The target was bacterial precorrin-2 dehydrogenase.

Target sequence: MGLMLELQPSLGPVLVVGGGKVALRKARAAAEAGFAVTVVAPHIASEFEALGVRCIERPVEERDLDDAAIVFACTNDREVNRQVGAWARARRLPVVVADSPEESTAFSPAIHRDGDLVVGVATNGASPRLAQHVRDRIAAAIGTGWASRVERARRERQRGTGRVEEEAE

Starting minibinder, 72 residues: LRRLIRELREAVERGDEDAAYRILVEMDRELERNADSPRGRRKLNEVRQVLYDPDDEWDNARDFAEAIRDFS

Computed backbone of the complex, before any changes:
């Protein structure tokens, strides 16, 4: 069984090990979520330039994990992915090892997002395709328009609590 | 494997998600049986990254099909 949490960017930076298409998607998602991202790989695709993330073109080293709060091992080299997974586990860092669920301590859920509303579907690694199918059915069932509803709820909570200004803190 | 690569590209071109994922599963099995070389193991790794990631799964399969040519 897994534990579902929404991690906040204040946790720290995301390390993405890999420079190809899978790594790009992970880096983009983390950057869009507001995390600082560092990408490390011997060869990094030019598409990473548009993301505004930190790119380091060399093989990954153990010290690269020292600042990371979350790790993605997304290379096309089984041994590199295994090693990064081992380094992350030794540090008790959450790690997704893209080619090996058994080496991972975190799994990417299937995500549906509507503004600040987020729905994640996880199957504890049993079936990514089933997770996507269920995610799509939930998205269809709840419809659109949640971004504005969530934003209204946020404004009402701030008004009701009396804590609406940073200076009052 | 060349047959599976061609079939994968064809399934992606016609938008047949179910066929694409069945083909990827078959590629995984064939590569596992025959992945004695570093190149073969890299391809197995790449197929598994697509199969195990539910996020943007269709885009990953499409990008993989475009990137993969053959193993010769």
């Amino acid at each position: 069984m897994g534990l579902m949490l929404e991690l906040q960017p204040s946790l720290g930076p995301v390390l993405v090990v890999g420079g190809g298409k899978v790594a790009l998607r992970k880096a983009r998602a983390a950057a869009e979520a507001g995390f600082a991202v560092t990408v490390v790989a011997p060869h990094i695709a030019s598409e990473f330039e548009a993301l505004g993330v930190r790119c380091i073109e060399r093989p990954v080293e153990e010290r690269d994990l020292d600042d990371a709060a979350i790790v993605f091992a997304c290379t096309n080299d089984r041994e590199v992915n295994r090693q990064v997974g081992a380094w992350a586990r030794a540090r008790r860092l959450p790690v997704v090892v893209a080619d090996s669920p058994e080496e991972s301590t975190a799994f990417s859920p299937a995500i549906h997002r509507d503004g600040d509303l987020v729905v994640g579907v996880a199957t504890n690694g049993a079936s990514p395709r089933l997770a996507q199918h269920v995610r799509d059915r939930i998205a269809a069932a709840i419809g659109t328009g949640w971004a504005s509803r969530v934003e209204r709820a946020r404004r009402e909570r701030q008004r009701g609590t009396g804590r609406v200004e940073e200076e009052a803190e | 494997l060349r047959r599976l690569i061609r079939e994968l590209r064809e399934a992606v071109e016609r938008g047949d998600e179910d066929a694409a994922y069945r083909i990827l599963v078959e590629m995984d099995r064939e590569l596992e049986r025959n992945a004695d070389s570093p190149r073969g193991r890299r391809k197995l790794n790449e197929v598994r990254q697509v199969l195990y990631d539910p996020d943007d799964e269709w885009d990953n399969a499409r990008d993989f099909a475009e990137a993969i040519r053959d193993f010769s």

All structures and effects on binding described here were computed by a structure prediction model, and none was measured in a laboratory.

The first variant changed N to H at position 45 and Y to W at position 52, both in the binder's third helix, and computed binding went down. Neither it nor the starting design was placed reliably on the target, so no contacts could explain the effect of the larger side chains. The starting design remained the parent sequence.

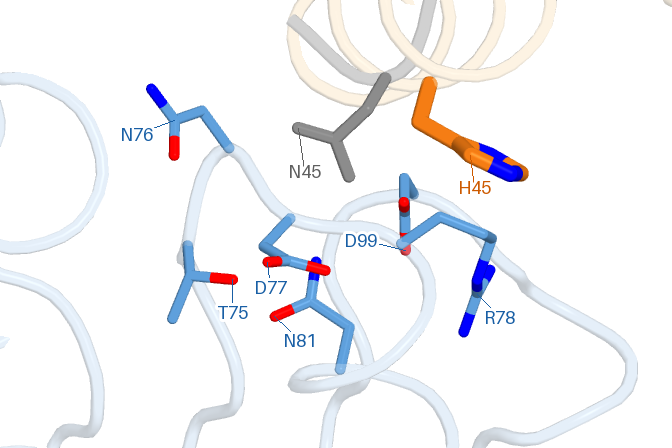
N to H at position 45, with the old side chain in gray, the new one in orange, and target residues including N76, R78 and D99 in blue. Only one of the repeated predictions is pictured each time, with dashes for its possible hydrogen bonds; the text follows the consensus of the predictions, so the two can differ.

N to Q at position 45, on its own, was predicted to be damaging. Glutamine kept the amide and extended it by one carbon, but the binder still had no well-defined position on the target.

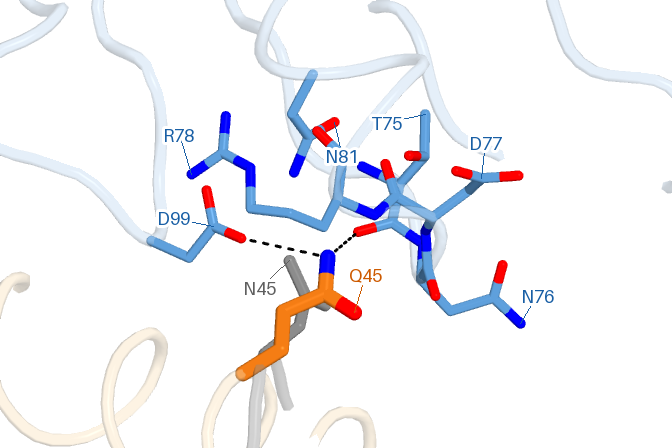
N to Q at position 45, shown with target N76, R78 and D99.

With E to M at position 17 in helix 2 and R to N at position 48 in helix 3, predicted affinity was lower. Two charged side chains became neutral, but the complex remained too uncertain to show whether either mattered.

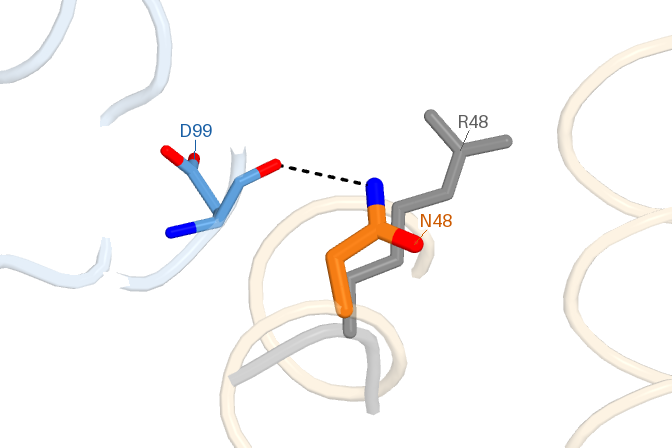
R to N at position 48, shown with target D99.

N to Q at position 60, in helix 4, left predicted affinity about the same. The model could now place the binder, with the longer amide lying against target R25. That contact brought no clear gain, and the change was not kept.

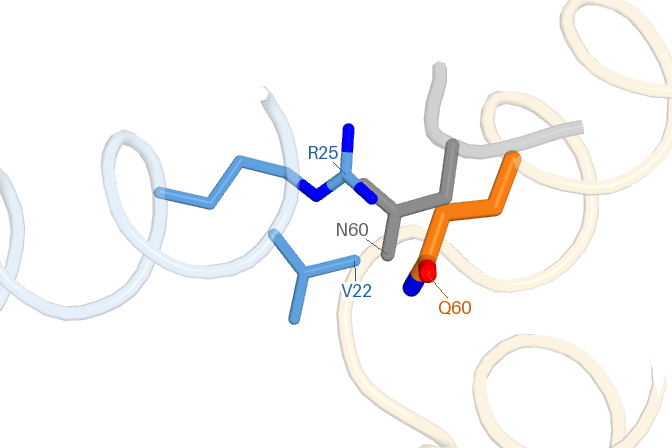
N to Q at position 60, with target V22 and R25.

After D to Y at position 53, in the loop between helices 3 and 4, computed binding went down. A small acid had become a bulky aromatic residue, and there was no dependable arrangement from which to read a cause.

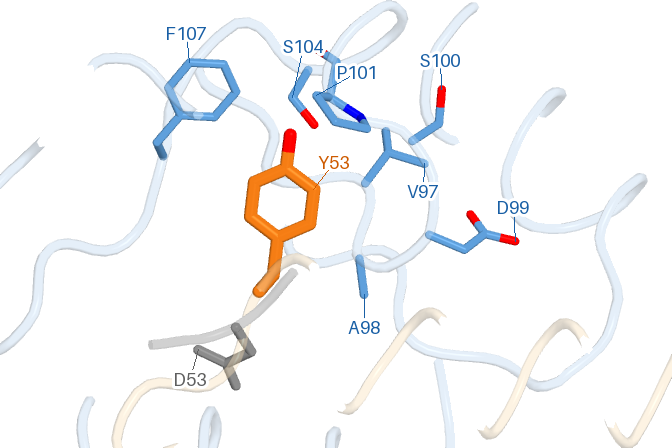
D to Y at position 53, with target residues including A98, D99 and P101.

D to E at position 59, in helix 4, was predicted to be tolerated, without benefit. The same charge on a longer side chain left the binder's placement unresolved, and the parent sequence stayed as it was.

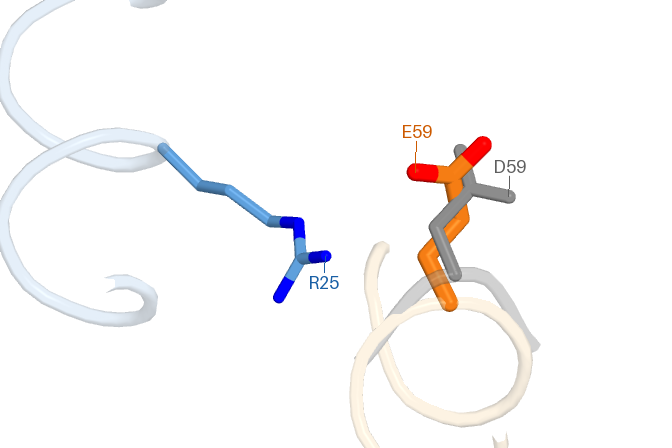
D to E at position 59, with target R25.

E to D at position 46, in helix 3, made little difference to computed binding. This variant could be located on the target, where the shortened acid only grazed target N76. It was not carried forward.

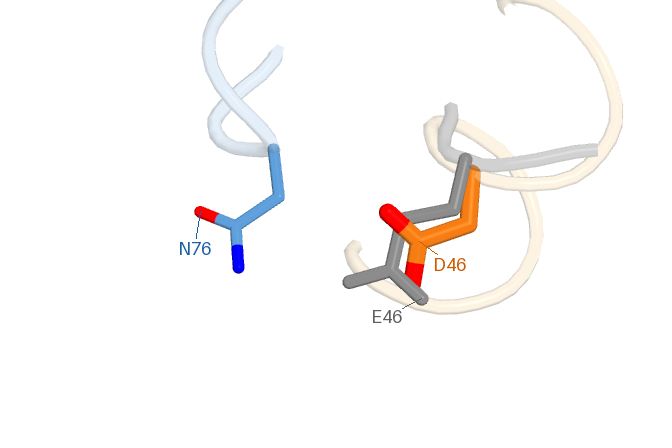
E to D at position 46, with target N76.

Combining E to I at position 17 with N to V at position 60 left predicted affinity essentially unchanged. Binder I17 rested against target R129, and binder V60 against target R25. Branched hydrophobic residues can lie along the carbon stem of an arginine, but these contacts gave no net advantage, and neither change was retained.

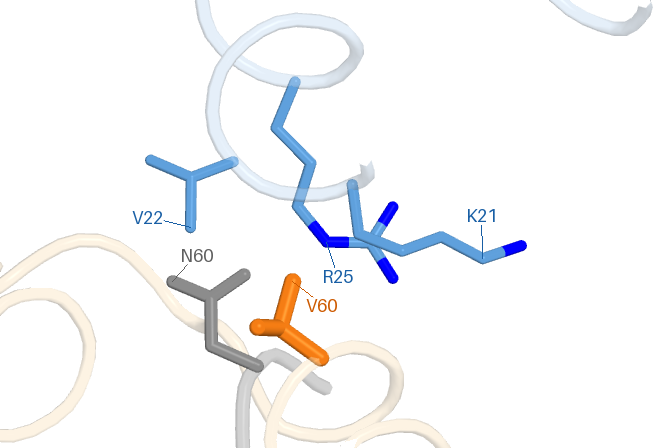
N to V at position 60, with target K21, V22 and R25.

For P to I at position 54 in the loop, together with D to K at position 59, predicted affinity decreased. The pair removed proline's backbone constraint and reversed a charge. With no trustworthy complex before or after, contacts offered no explanation.

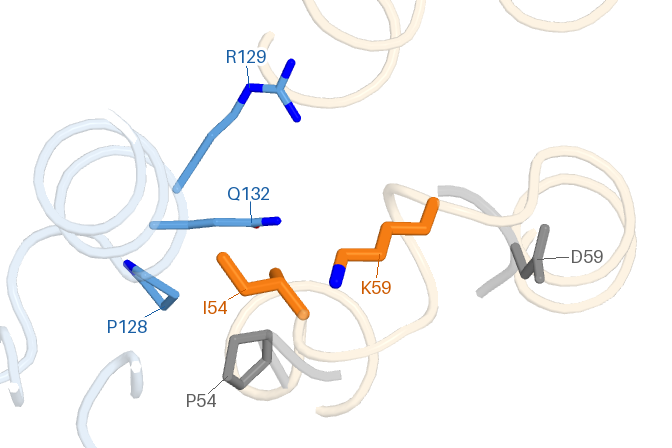
P to I at position 54 and D to K at position 59, with the old binder overlaid on the new pose and target P128, R129 and Q132 drawn.

Q to K at position 49 in helix 3, paired with N to W at position 60, was predicted to be damaging. The binder gained a positive charge and a large ring, but how it met the target remained unclear.

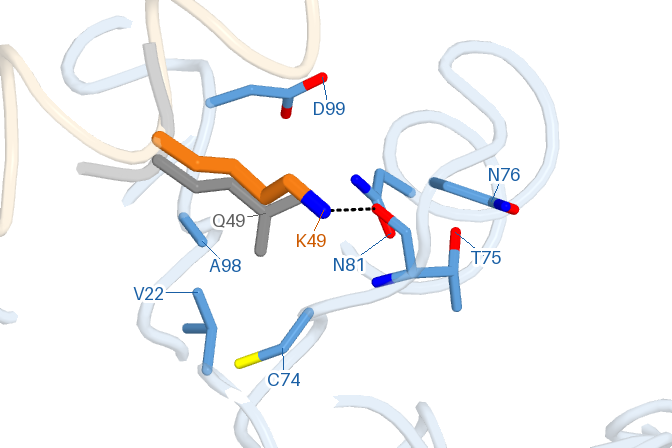
Q to K at position 49, with target residues including V22, C74, T75 and D99.

D to T at position 53 and P to F at position 54 together lowered predicted affinity. The loop lost both an acid and its proline, and again no reliable interface emerged.

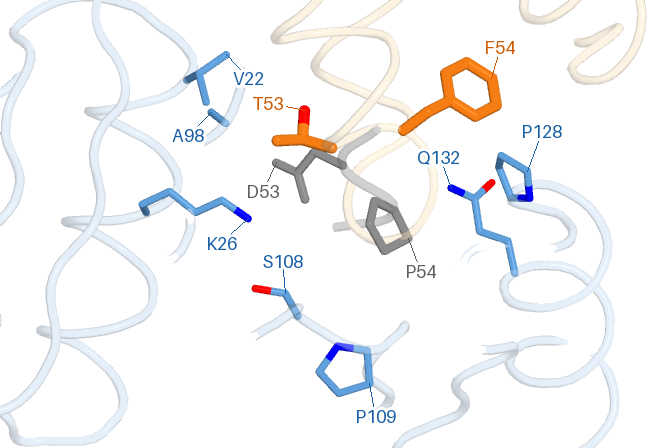
D to T at position 53 and P to F at position 54, with target residues including K26, P109 and P128.

With N to V at position 45 and D to Q at position 55, computed binding went up sharply. The previously unsettled binder now had a defined site. Its V45 nestled against target N76, R78 and D99. In the loop, Q55 lay against target I111 and formed hydrogen bonds to that residue's backbone and to target R135.

Compact, nonpolar valine may have fitted the carbon portions of its polar neighbours better than asparagine, histidine or glutamine had. At position 55, glutamine reached farther than aspartate and could donate as well as accept hydrogen bonds. Neither change was tested alone, so the credit belonged to the pair, and both entered the parent sequence.

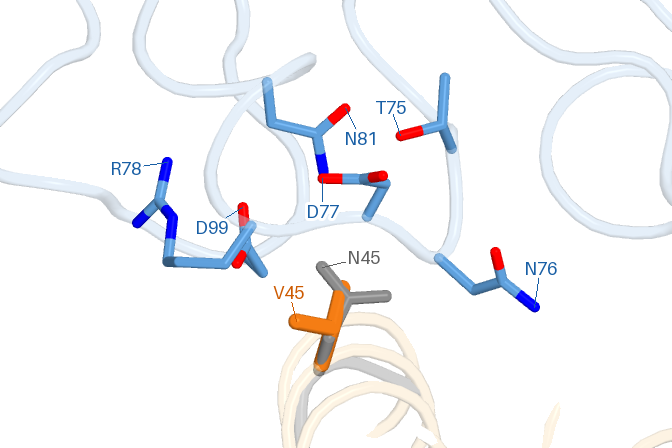
N to V at position 45, with target N76, R78 and D99.

L to M at position 51, in helix 3, decreased predicted affinity relative to the new parent sequence. Both side chains only brushed target P128, so the contacts did not explain the decline.

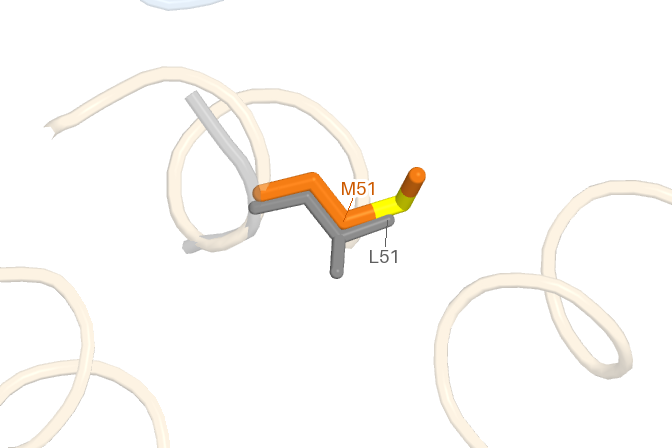
L to M at position 51, with no target residue near enough to be drawn.

V to F at position 45 with Y to N at position 52 was predicted to be severely damaging. Binder F45 kept valine's contacts with target R78 and D99 but lost N76, while binder N52 kept tyrosine's contact with target P101 but lost D99. Binder E46 also lost its hydrogen bond to target N76, and binder Q49 its contact with target C74. Adding bulk at one position and removing it at the other may have unseated helix 3. Both changes were dropped.

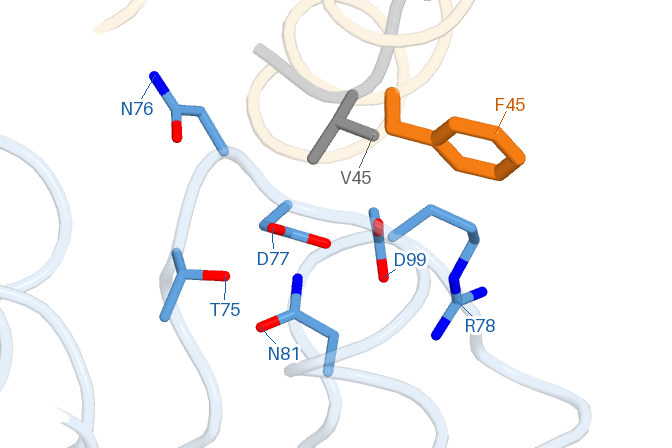
V to F at position 45, with target N76, R78 and D99.

After D to E at position 18 in helix 2 and P to K at position 54, predicted affinity was far lower. In the parent sequence, D18 formed a salt bridge with target R129, and P54 sat against target P109, A110 and P128. The variant could no longer be placed with confidence. A flexible, charged lysine plausibly suited that nonpolar patch poorly, although the longer acid at position 18 could also have contributed.

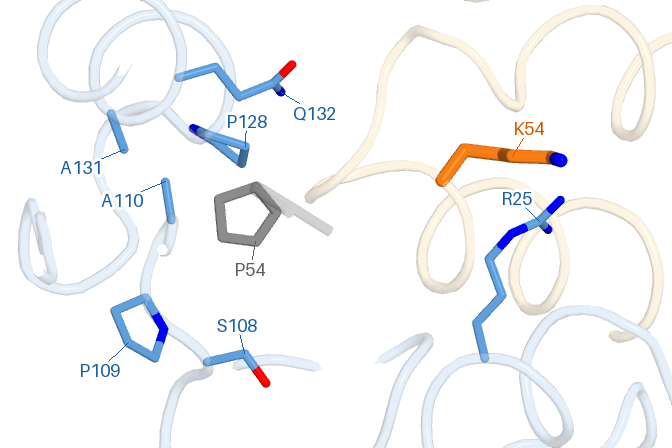
P to K at position 54, with the variant overlaid on the earlier pose and target residues including P109, A110 and P128 drawn.

R to E at position 42, in helix 3, was predicted to be advantageous. Both side chains lay against target N76, so the direct contact did not account for the gain. The charge reversal may have suited a surface that included target R78. E42 joined the parent sequence.

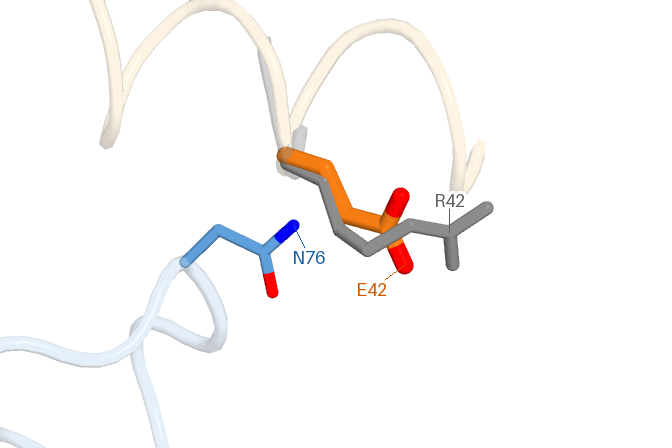
R to E at position 42, with target N76.

With E to L at position 57 and D to E at position 59, both in helix 4, predicted affinity increased. Binder L57 still touched target Q132 but gave up glutamate's hydrogen bond to it and a salt bridge with target R129. Binder E59 lay against target R25, as D59 had. In the loop, D56 gained a salt bridge with target K26, while Q55 lost its hydrogen bonds to target I111 and R135.

The loop may have resettled in a way that outweighed the lost polar contacts. The change at position 59 had been neutral alone, but only in the starting design, so leucine could not be given sole credit. Both changes were carried forward.

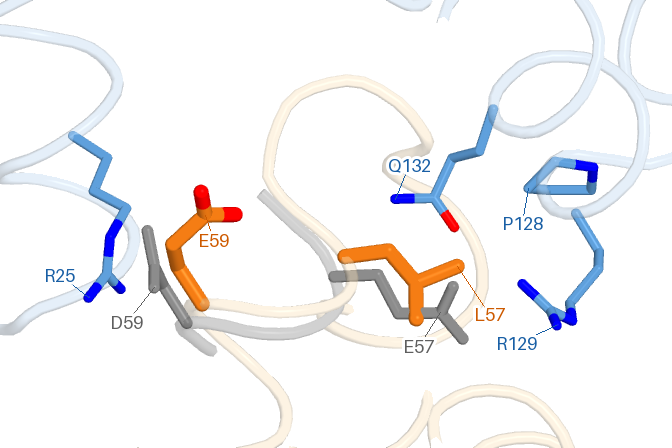
E to L at position 57 and D to E at position 59, with target R25, P128, R129 and Q132.

E to T at position 46 with Q to V at position 55 sent computed binding steeply down. Binder E46 had packed against target N76 and hydrogen-bonded to it, whereas T46 hardly reached it. Binder V55 met target S108 instead of I111, and the salt bridge from binder D56 to target K26 disappeared. The shorter, branched side chains probably lacked the necessary reach, though their separate effects were unknown. The parent sequence was retained.

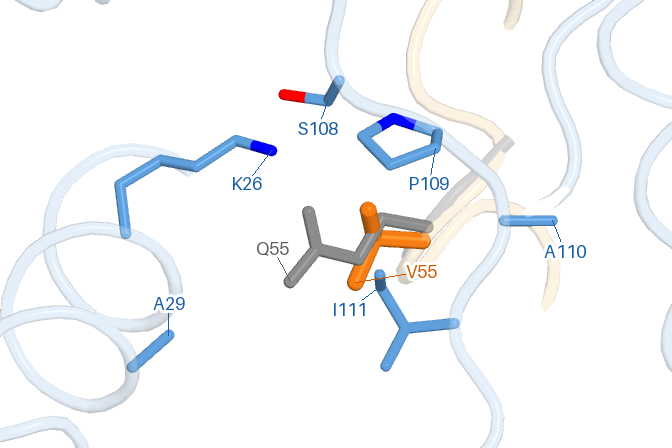
Q to V at position 55, with target residues including K26, S108 and I111.

The best design overall carried five changes: R to E at position 42, N to V at position 45, D to Q at position 55, E to L at position 57 and D to E at position 59. Its predicted affinity was far higher than that of the starting design, and its interface was modelled with confidence.

Final sequence: LRRLIRELREAVERGDEDAAYRILVEMDRELERNADSPRGREKLVEVRQVLYDPQDLWENARDFAEAIRDFS

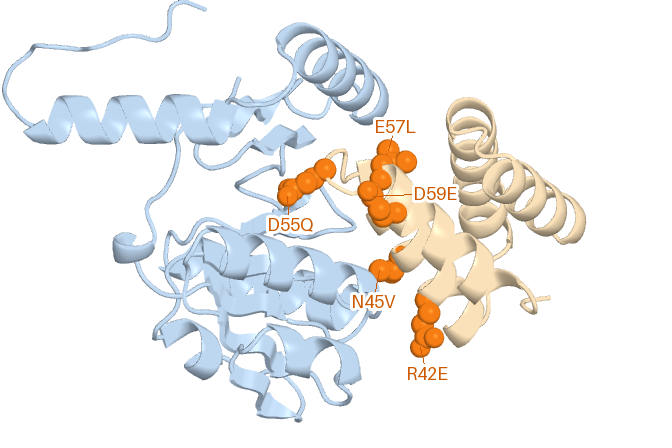
The final complex, with the target in pale blue, the binder in pale orange and the side chains that differ from the start as orange spheres.

The predictions favored a binder whose third helix lay along target C74 to R78 and A98 to P101. That helix carried a compact, nonpolar V45, glutamates at positions 42 and 46 beside target N76, Q49 hydrogen-bonded to the backbone of target T75, and an aromatic Y52 against target D99 and P101. In the following loop, they favored P54 on the target's proline and alanine patch and Q55 reaching target I111, with L57 and E59 as a pair in helix 4. Binder acids met the target's basic residues in the final model: D18 with R129, D53 and D56 with K26, and D63 with R25.

The predictions disfavored glutamine at binder position 45, methionine at 51 and tyrosine at 53. On the less direct evidence of paired changes, they also argued against rings at position 45, replacing P54, shrinking Y52, and short branched residues at positions 46 and 55.